# A nanobody against an AsnC/Lrp ligand-binding domain

The target is an AsnC/Lrp transcription regulator ligand-binding domain-containing protein from Halobacteriales, and the binder is a nanobody. All structures and binding effects here are computed, not measured.

Target: MAGTSDPDGSASRREGWPPGERIRELEREGRVDGYVPVLDYDALGMQTVLIRLCVEGDLEDVIAARPDRVTDAYETTGSYDAFLIARFDDLGELNGFLAGLSTDDRVTATTASVVLRTACEHEFARLLD

Starting nanobody: QVQLQESGGGLVQAGGSLRLSCAASGSGFTLLYTGWYRQAPGKEREFVAGISSNGSTDYADSVKGRFTISRDNDTVYLQMNSLKPEDTAVYYCAALWQDRYDPGDLHQYWGQGTQVTVSS

Modelled complex:
Amino acid sequence: MAGTSDPDGSASRREGWPPGERIRELEREGRVDGYVPVLDYDALGMQTVLIRLCVEGDLEDVIAARPDRVTDAYETTGSYDAFLIARFDDLGELNGFLAGLSTDDRVTATTASVVLRTACEHEFARLLD
Amino acid sequence: QVQLQESGGGLVQAGGSLRLSCAASGSGFTLLYTGWYRQAPGKEREFVAGISSNGSTDYADSVKGRFTISRDNDTVYLQMNSLKPEDTAVYYCAALWQDRYDPGDLHQYWGQGTQVTVSS
């Protein structure tokens, strides 16, 4: 009669364990940096935009000079220096944000892509083995 | 390629009116939003008014009731009435364009700017 329970008290069974128990284990190990809500941005009426920048100077200073619309920012390899994920209520906010970037002397190139559909986001369970 | 051409700036006495135009030209793109911004000497560029492709408008508090933004095809107008000396600035249009063949690909383009000077 296989798989009905964990009767012998052996090492934790990774297969079939609920994700919540694995997360608590990671917490005890100091491997969880915190918690954030996973938001339904479409239901909030927000548009997700991916922005690439070339920056001369500190990326954090460039972001700090702007309205709080950037949820993620990374310095990257490749043709651009940075990659941002930002959320906007409407096109006017997006245009104003891009306008601010284009007038910032530290920003030498900018490109933006509108997210048409989110296939997956914050799918952390795939990482917990 | 998209180009924006501003016109209509000039010198006017306080209480007067001016009409600015932002004409867009180009193929392969759809105009989504046009905003007017202004920059006075020694100050940061600030939002004035904007209009989206669906006709929705927005205004800075300092110009509400005096300025009207409108669109006719790919030309956006800013009617400026009851002008005050503090409205003196270079006025820029900046437009957000969607690539017709890659609709996730957005581009912002600026005009060259047009000077508005309001004398007391």
């Amino acid at each position: 009669m296989a798989g009905t329970s964990d009767p012998d008290g052996s090492a934790s069974r990774r297969e079939g364990w609920p994700p919540g128990e694995r997360i608590r284990e990671l917490e005890r190990e100091g491997r969880v940096d915190g918690y954030v809500p996973v938001l339904d941005y479409d239901a909030l009426g927000m548009q997700t935009v991916l922005i690439r920048l070339c920056v001369e100077g500190d990326l954090e200073d460039v972001i700090a000079a702007r309205p709080d619309r950037v949820t993620d920012a990374y310095e990257t390899t490749g043709s651009y220096d940075a990659f941002l994920i930002a959320r906007f209520d409407d096109l006017g906010e997006l245009n104003g944000f891009l306008a601010g970037l284009s007038t910032d002397d530290r920003v030498t190139a900018t490109t933006a892509s509108v997210v048409l559909r989110t296939a997956c986001e914050h799918e952390f369970a795939r990482l917990l083995d | 390629q998209v180009q924006l051409q501003e016109s209509g700036g000039g010198l006017v006495q306080a209480g007067g009116s001016l009409r600015l135009s932002c004409a867009a030209s180009g193929s392969g793109f759809t105009l989504l939003y046009t905003g007017w911004y202004r920059q006075a000497p020694g100050k940061e560029r600030e939002f004035v008014a904007g209009i989206s492709s669906n006709g929705s408008t927005d205004y800075a508090d300092s110009v509400k009731g005096r300025f009207t933004i409108s669109r006719d095809n790919d030309t956006v107008y800013l009617q400026m009435n009851s002008l005050k000396p503090e409205d003196t600035a270079v006025y820029y249009c900046a437009a957000l364009w969607q690539d017709r063949y890659d609709p996730g690909d957005l581009h912002q383009y600026w005009g060259q700017g047009t000077q508005v000077t309001v004398s007391s």

Numbering is sequential along each chain rather than following an antibody scheme.

The starting design sits across a target helix and strand. On the helix, binder Y33 in CDR1 covers target L91, G92 and N95, and L96 in CDR3 touches target L91 and L94. Binder Y37, Q108 and the backbone of A94 hydrogen-bond to target N95. Framework residues Y37 and W110 rest against target A99, and R45 against T103. On the strand, CDR3 residues G104 and L106 pair their backbones with target V114 and A112, respectively.

## 1. G104A

With G104A, the predicted affinity of the binder for the target rises. The alanine keeps glycine's backbone hydrogen bond to target V114 and adds contact with target L116. Its methyl group probably buries a little hydrophobic surface without disturbing the pairing. G104A is carried forward.

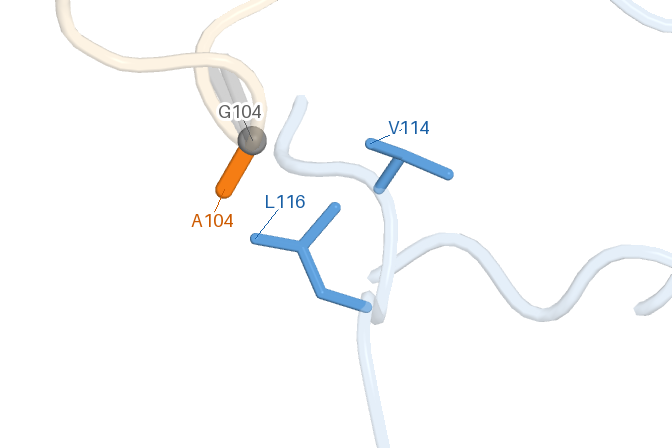
G104A beside target V114 and L116, with the old side chain in gray, the new one in orange and target residues in blue. Throughout, dashed lines are the polar contacts of just the one model drawn; the text counts only contacts that most of the models share.

## 2. Y33V

In simulations of the complex, the Y33V mutant is predicted to bind far less favorably than the best design so far. The tyrosine lies over target L91, G92 and N95, whereas the mutant has no reliable placement. Valine is probably too short to cover this stretch of helix.

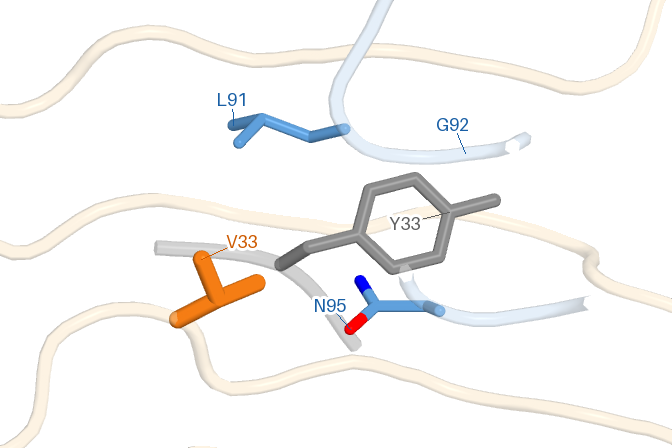
Y33V with target L91, G92 and N95.

## 3. Y33H+P103E+D105N

Mutant Y33H+P103E+D105N behaves in the model as a compromised binder. H33 retains the tyrosine's contacts and hydrogen-bonds to target N95, while N105 bonds to target S113. However, E103 gives up proline's contact with target L116, binder A104 also leaves L116, and binder Y37 loses its bond to N95. The new polar contacts apparently do not repay these losses, though no single mutation can be blamed.

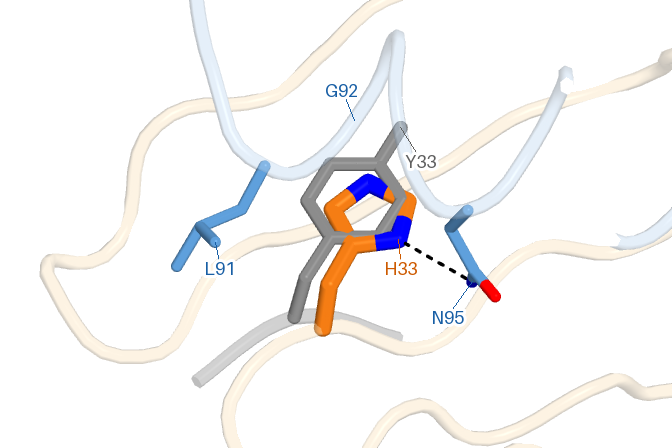
Y33H with target L91, G92 and N95.

## 4. L106R

With L106R, predicted affinity falls sharply. This CDR3 leucine rests against target V114, and with arginine the model cannot settle on a bound arrangement. A long, charged side chain seems poorly suited to this nonpolar part of the strand.

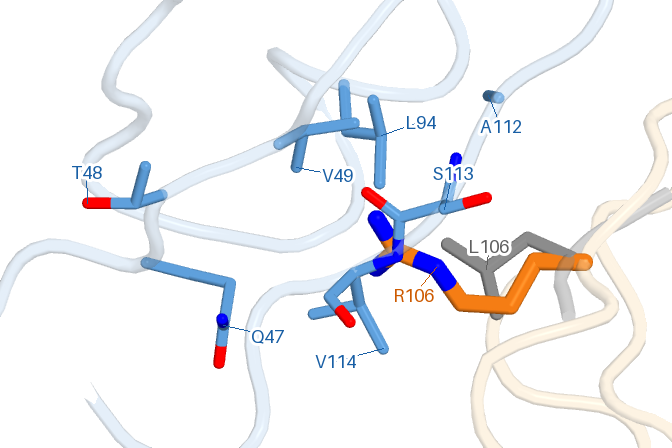
L106R laid onto the earlier design's pose, with target residues including V49, L94, A112 and V114.

## 5. A104I

The A104I mutant is computed to bind less favorably than the best design so far. Isoleucine loses both the backbone bond to target V114 and the L116 contact, and only grazes target S113. Elsewhere, binder L96 gains contact with target L91 and D105 bonds to S113, while R45 leaves target T103. The bulkier side chain probably pushes the loop off the strand.

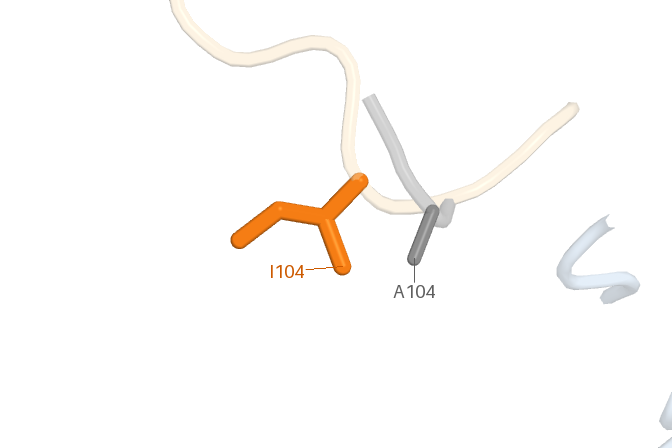
A104I with the old binder laid onto the new pose, where no target residue is close enough to be drawn.

## 6. L32N

Mutant L32N is predicted to be a severely compromised binder. In the best design so far, this CDR1 leucine touches target L91; with asparagine, the docking becomes uncertain. Replacing a hydrophobic partner with a polar amide may account for the loss.

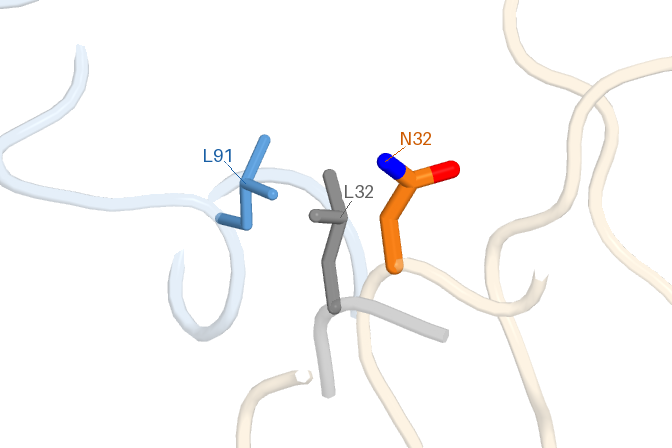
L32N with target L91.

## 7. Y33Q+D105V+Q108L

With Y33Q+D105V+Q108L, computed affinity drops steeply, and no dependable complex emerges. The mutations remove the ring over target L91 and G92, an aspartate that only brushes target A112, and the glutamine that hydrogen-bonds to target N95 and A99. Losing the ring is a plausible cause given Y33V, but the effects cannot be separated.

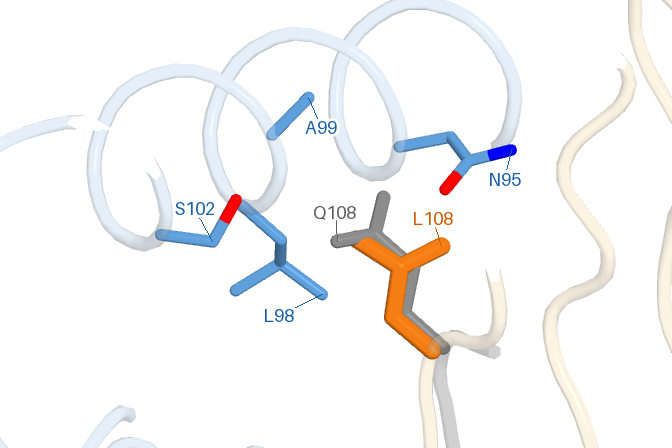
Q108L with target N95, L98, A99 and S102.

## 8. Q108F

In simulations, the Q108F mutant is predicted to bind more favorably than the best design so far. This CDR3 position trades glutamine's hydrogen bonds for a ring lying against target N95, L98 and A99. Binder L106 gains contact with target A112, while the backbone of binder A94 loses its bond to N95. Covering this largely nonpolar helix face appears to be worth more than the lost bonds. Q108F joins G104A.

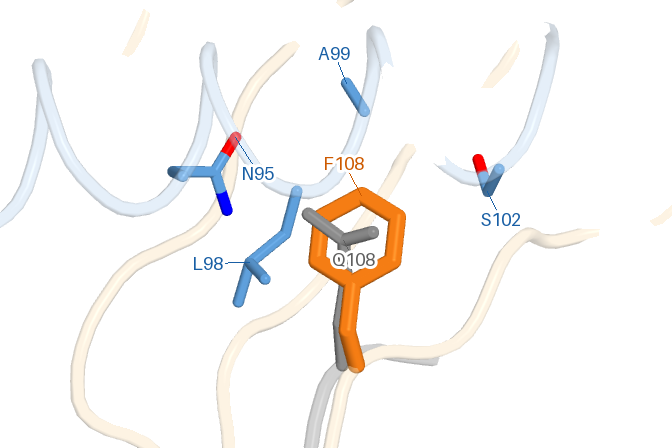
Q108F with target N95, L98, A99 and S102.

## 9. F108V

Mutant F108V behaves in the model as a much weaker binder. Valine still touches target L98 and A99, but not N95. Binder A94 and L96 gain backbone bonds to N95, yet Y37, R45 and L106 lose contact with target A99, T103 and A112, respectively. Hydrophobicity alone seems insufficient here, and the ring's breadth probably helps seat its neighbors.

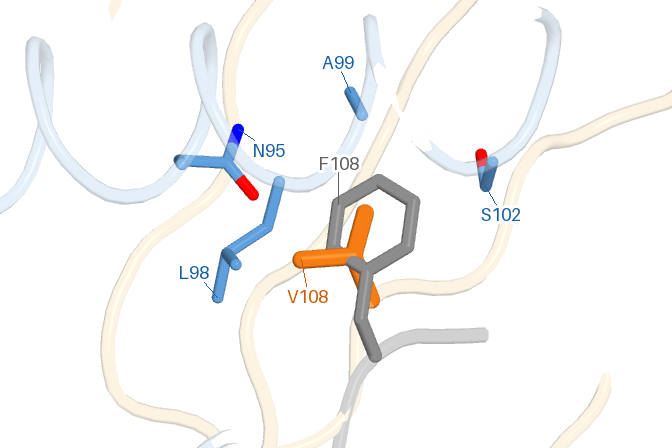
F108V with target N95, L98, A99 and S102.

## 10. A94N+W97F+D102Y

With A94N+W97F+D102Y, predicted affinity rises. Binder N94 hydrogen-bonds to target N95, which the alanine only skimmed, while CDR3 positions 97 and 102 have no persistent target contact before or after. Binder Y37 and F108 give up their interactions with N95, and R45 leaves target T103. The new bond may help, but no mutant isolates it, and the contacts do not fully explain the gain. All three mutations are carried forward.

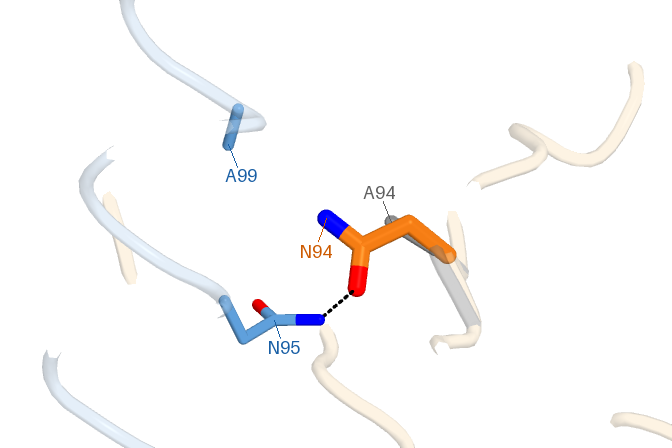
A94N with target N95 and A99.

## 11. Y33K

The Y33K mutant is expected to bind far less favorably than the best design so far and has no trustworthy placement. Lysine has length, but it swaps the flat surface covering target L91, G92 and N95 for a flexible, charged chain, probably a poor match for this uncharged patch.

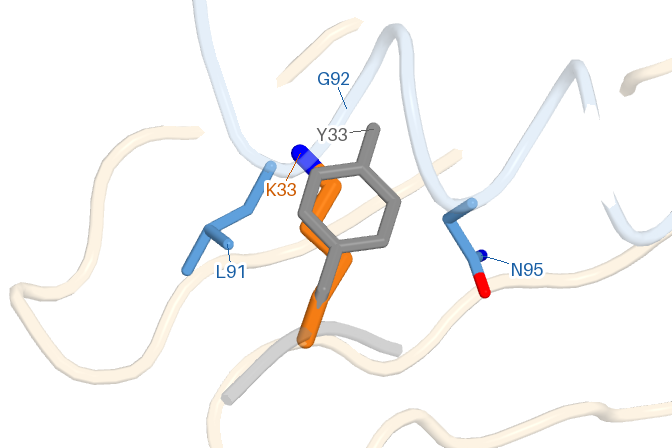
Y33K with target L91, G92 and N95.

## 12. L106S

Mutant L106S is predicted to be a badly weakened binder. Leucine contacts target A112 and V114 and pairs its backbone with A112; serine merely brushes the strand. Binder A104 also loses its backbone bond to V114, and L32 leaves target L91, although Y37 and R45 recover their helix interactions. Together with L106R, this suggests that a hydrophobic side chain here holds the loop in place for backbone pairing.

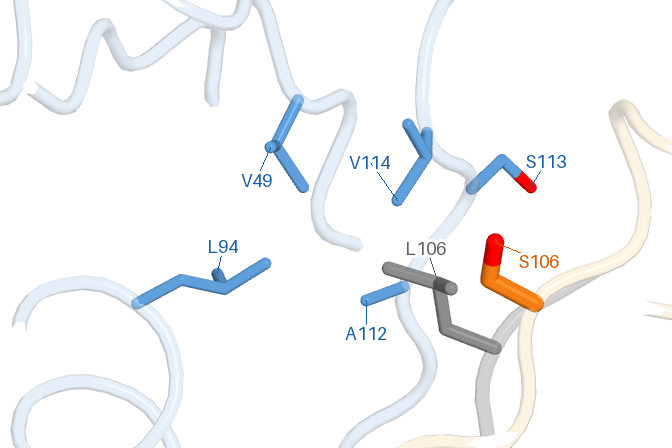
L106S with target V49, L94, A112, S113 and V114.

## 13. S53T+N94D+L96R

With S53T+N94D+L96R, computed affinity falls sharply, and the binder's position becomes uncertain. Beforehand, S53 in CDR2 grazes target L91, binder N94 bonds to target N95, and binder L96 rests on target L94. Introducing charges at the latter two positions may be costly, but the combined change leaves the cause open.

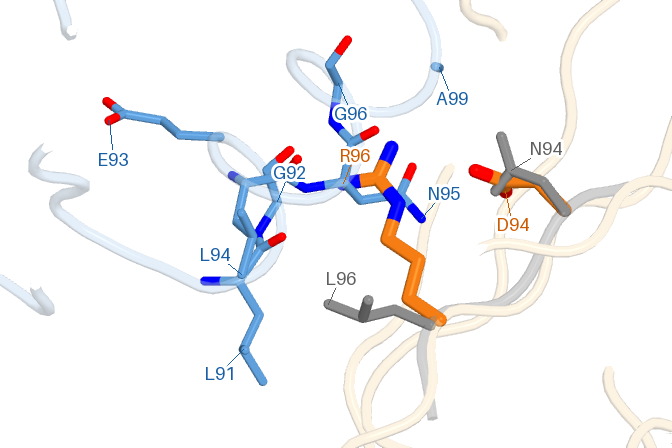
L96R and N94D laid onto the earlier design's pose, with target residues including L91, L94, N95 and A99.

## 14. Y33L

In simulations, the Y33L mutant is predicted to bind less favorably than the best design so far. Leucine keeps target L91 and N95 but misses G92, while binder Y37 regains its bond to N95. The penalty is milder than with valine or lysine, suggesting that a sizeable nonpolar side chain partly substitutes for the ring.

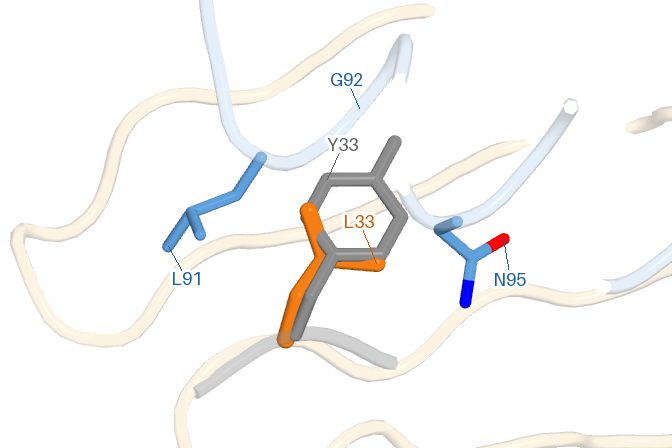
Y33L with target L91, G92 and N95.

## 15. A104L

Mutant A104L behaves in the model as a compromised binder. Leucine still touches target L116 but loses the backbone bond to V114. Binder Y37 and R45 recover their interactions with target N95 and T103, while L32 leaves L91. As with isoleucine, extra bulk seems to come at the expense of strand pairing.

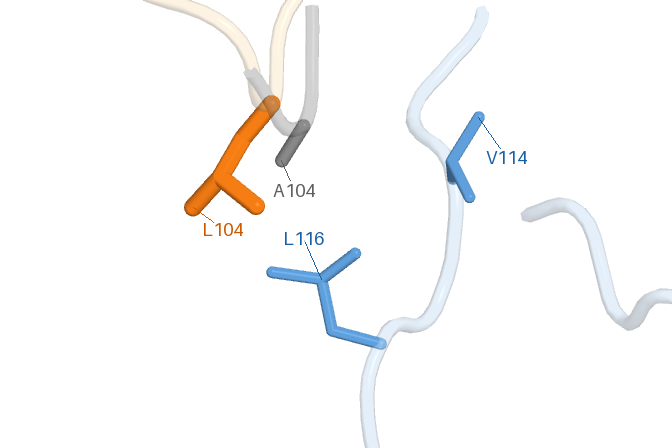
A104L with target V114 and L116.

## The final design

The best design overall is mutant 10, carrying A94N+W97F+D102Y+G104A+Q108F. It is predicted to bind far better than the starting nanobody, and its interface is modelled with confidence.

Final nanobody: QVQLQESGGGLVQAGGSLRLSCAASGSGFTLLYTGWYRQAPGKEREFVAGISSNGSTDYADSVKGRFTISRDNDTVYLQMNSLKPEDTAVYYCNALFQDRYYPADLHFYWGQGTQVTVSS

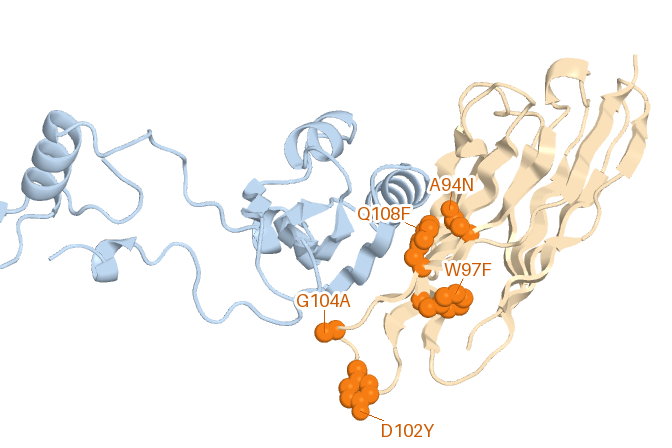
The final complex, with the target in pale blue, the binder in pale orange and side chains that differ from the start as orange spheres.

## What this target wants

On the helix, the predictions favor broad aromatic side chains: binder Y33 over target L91, G92 and N95, and F108 against target L98 and A99. Binder L32 supplies a hydrophobic partner for target L91. The favored design also has binder L96 against target L94, Y37 and W110 around target A99, and N94 bonding to target N95, although none of these is tested alone.

On the strand, the predictions favor backbone pairing with target A112 and V114, supported by leucine at binder position 106 and a small alanine at 104 that reaches target L116.

They disfavor bulk at binder position 104, small side chains at 33 and 108, lysine at 33, and polar or charged replacements for the leucines at 32 and 106. New hydrogen bonds elsewhere do not appear to compensate for lost hydrophobic coverage or broken strand pairing.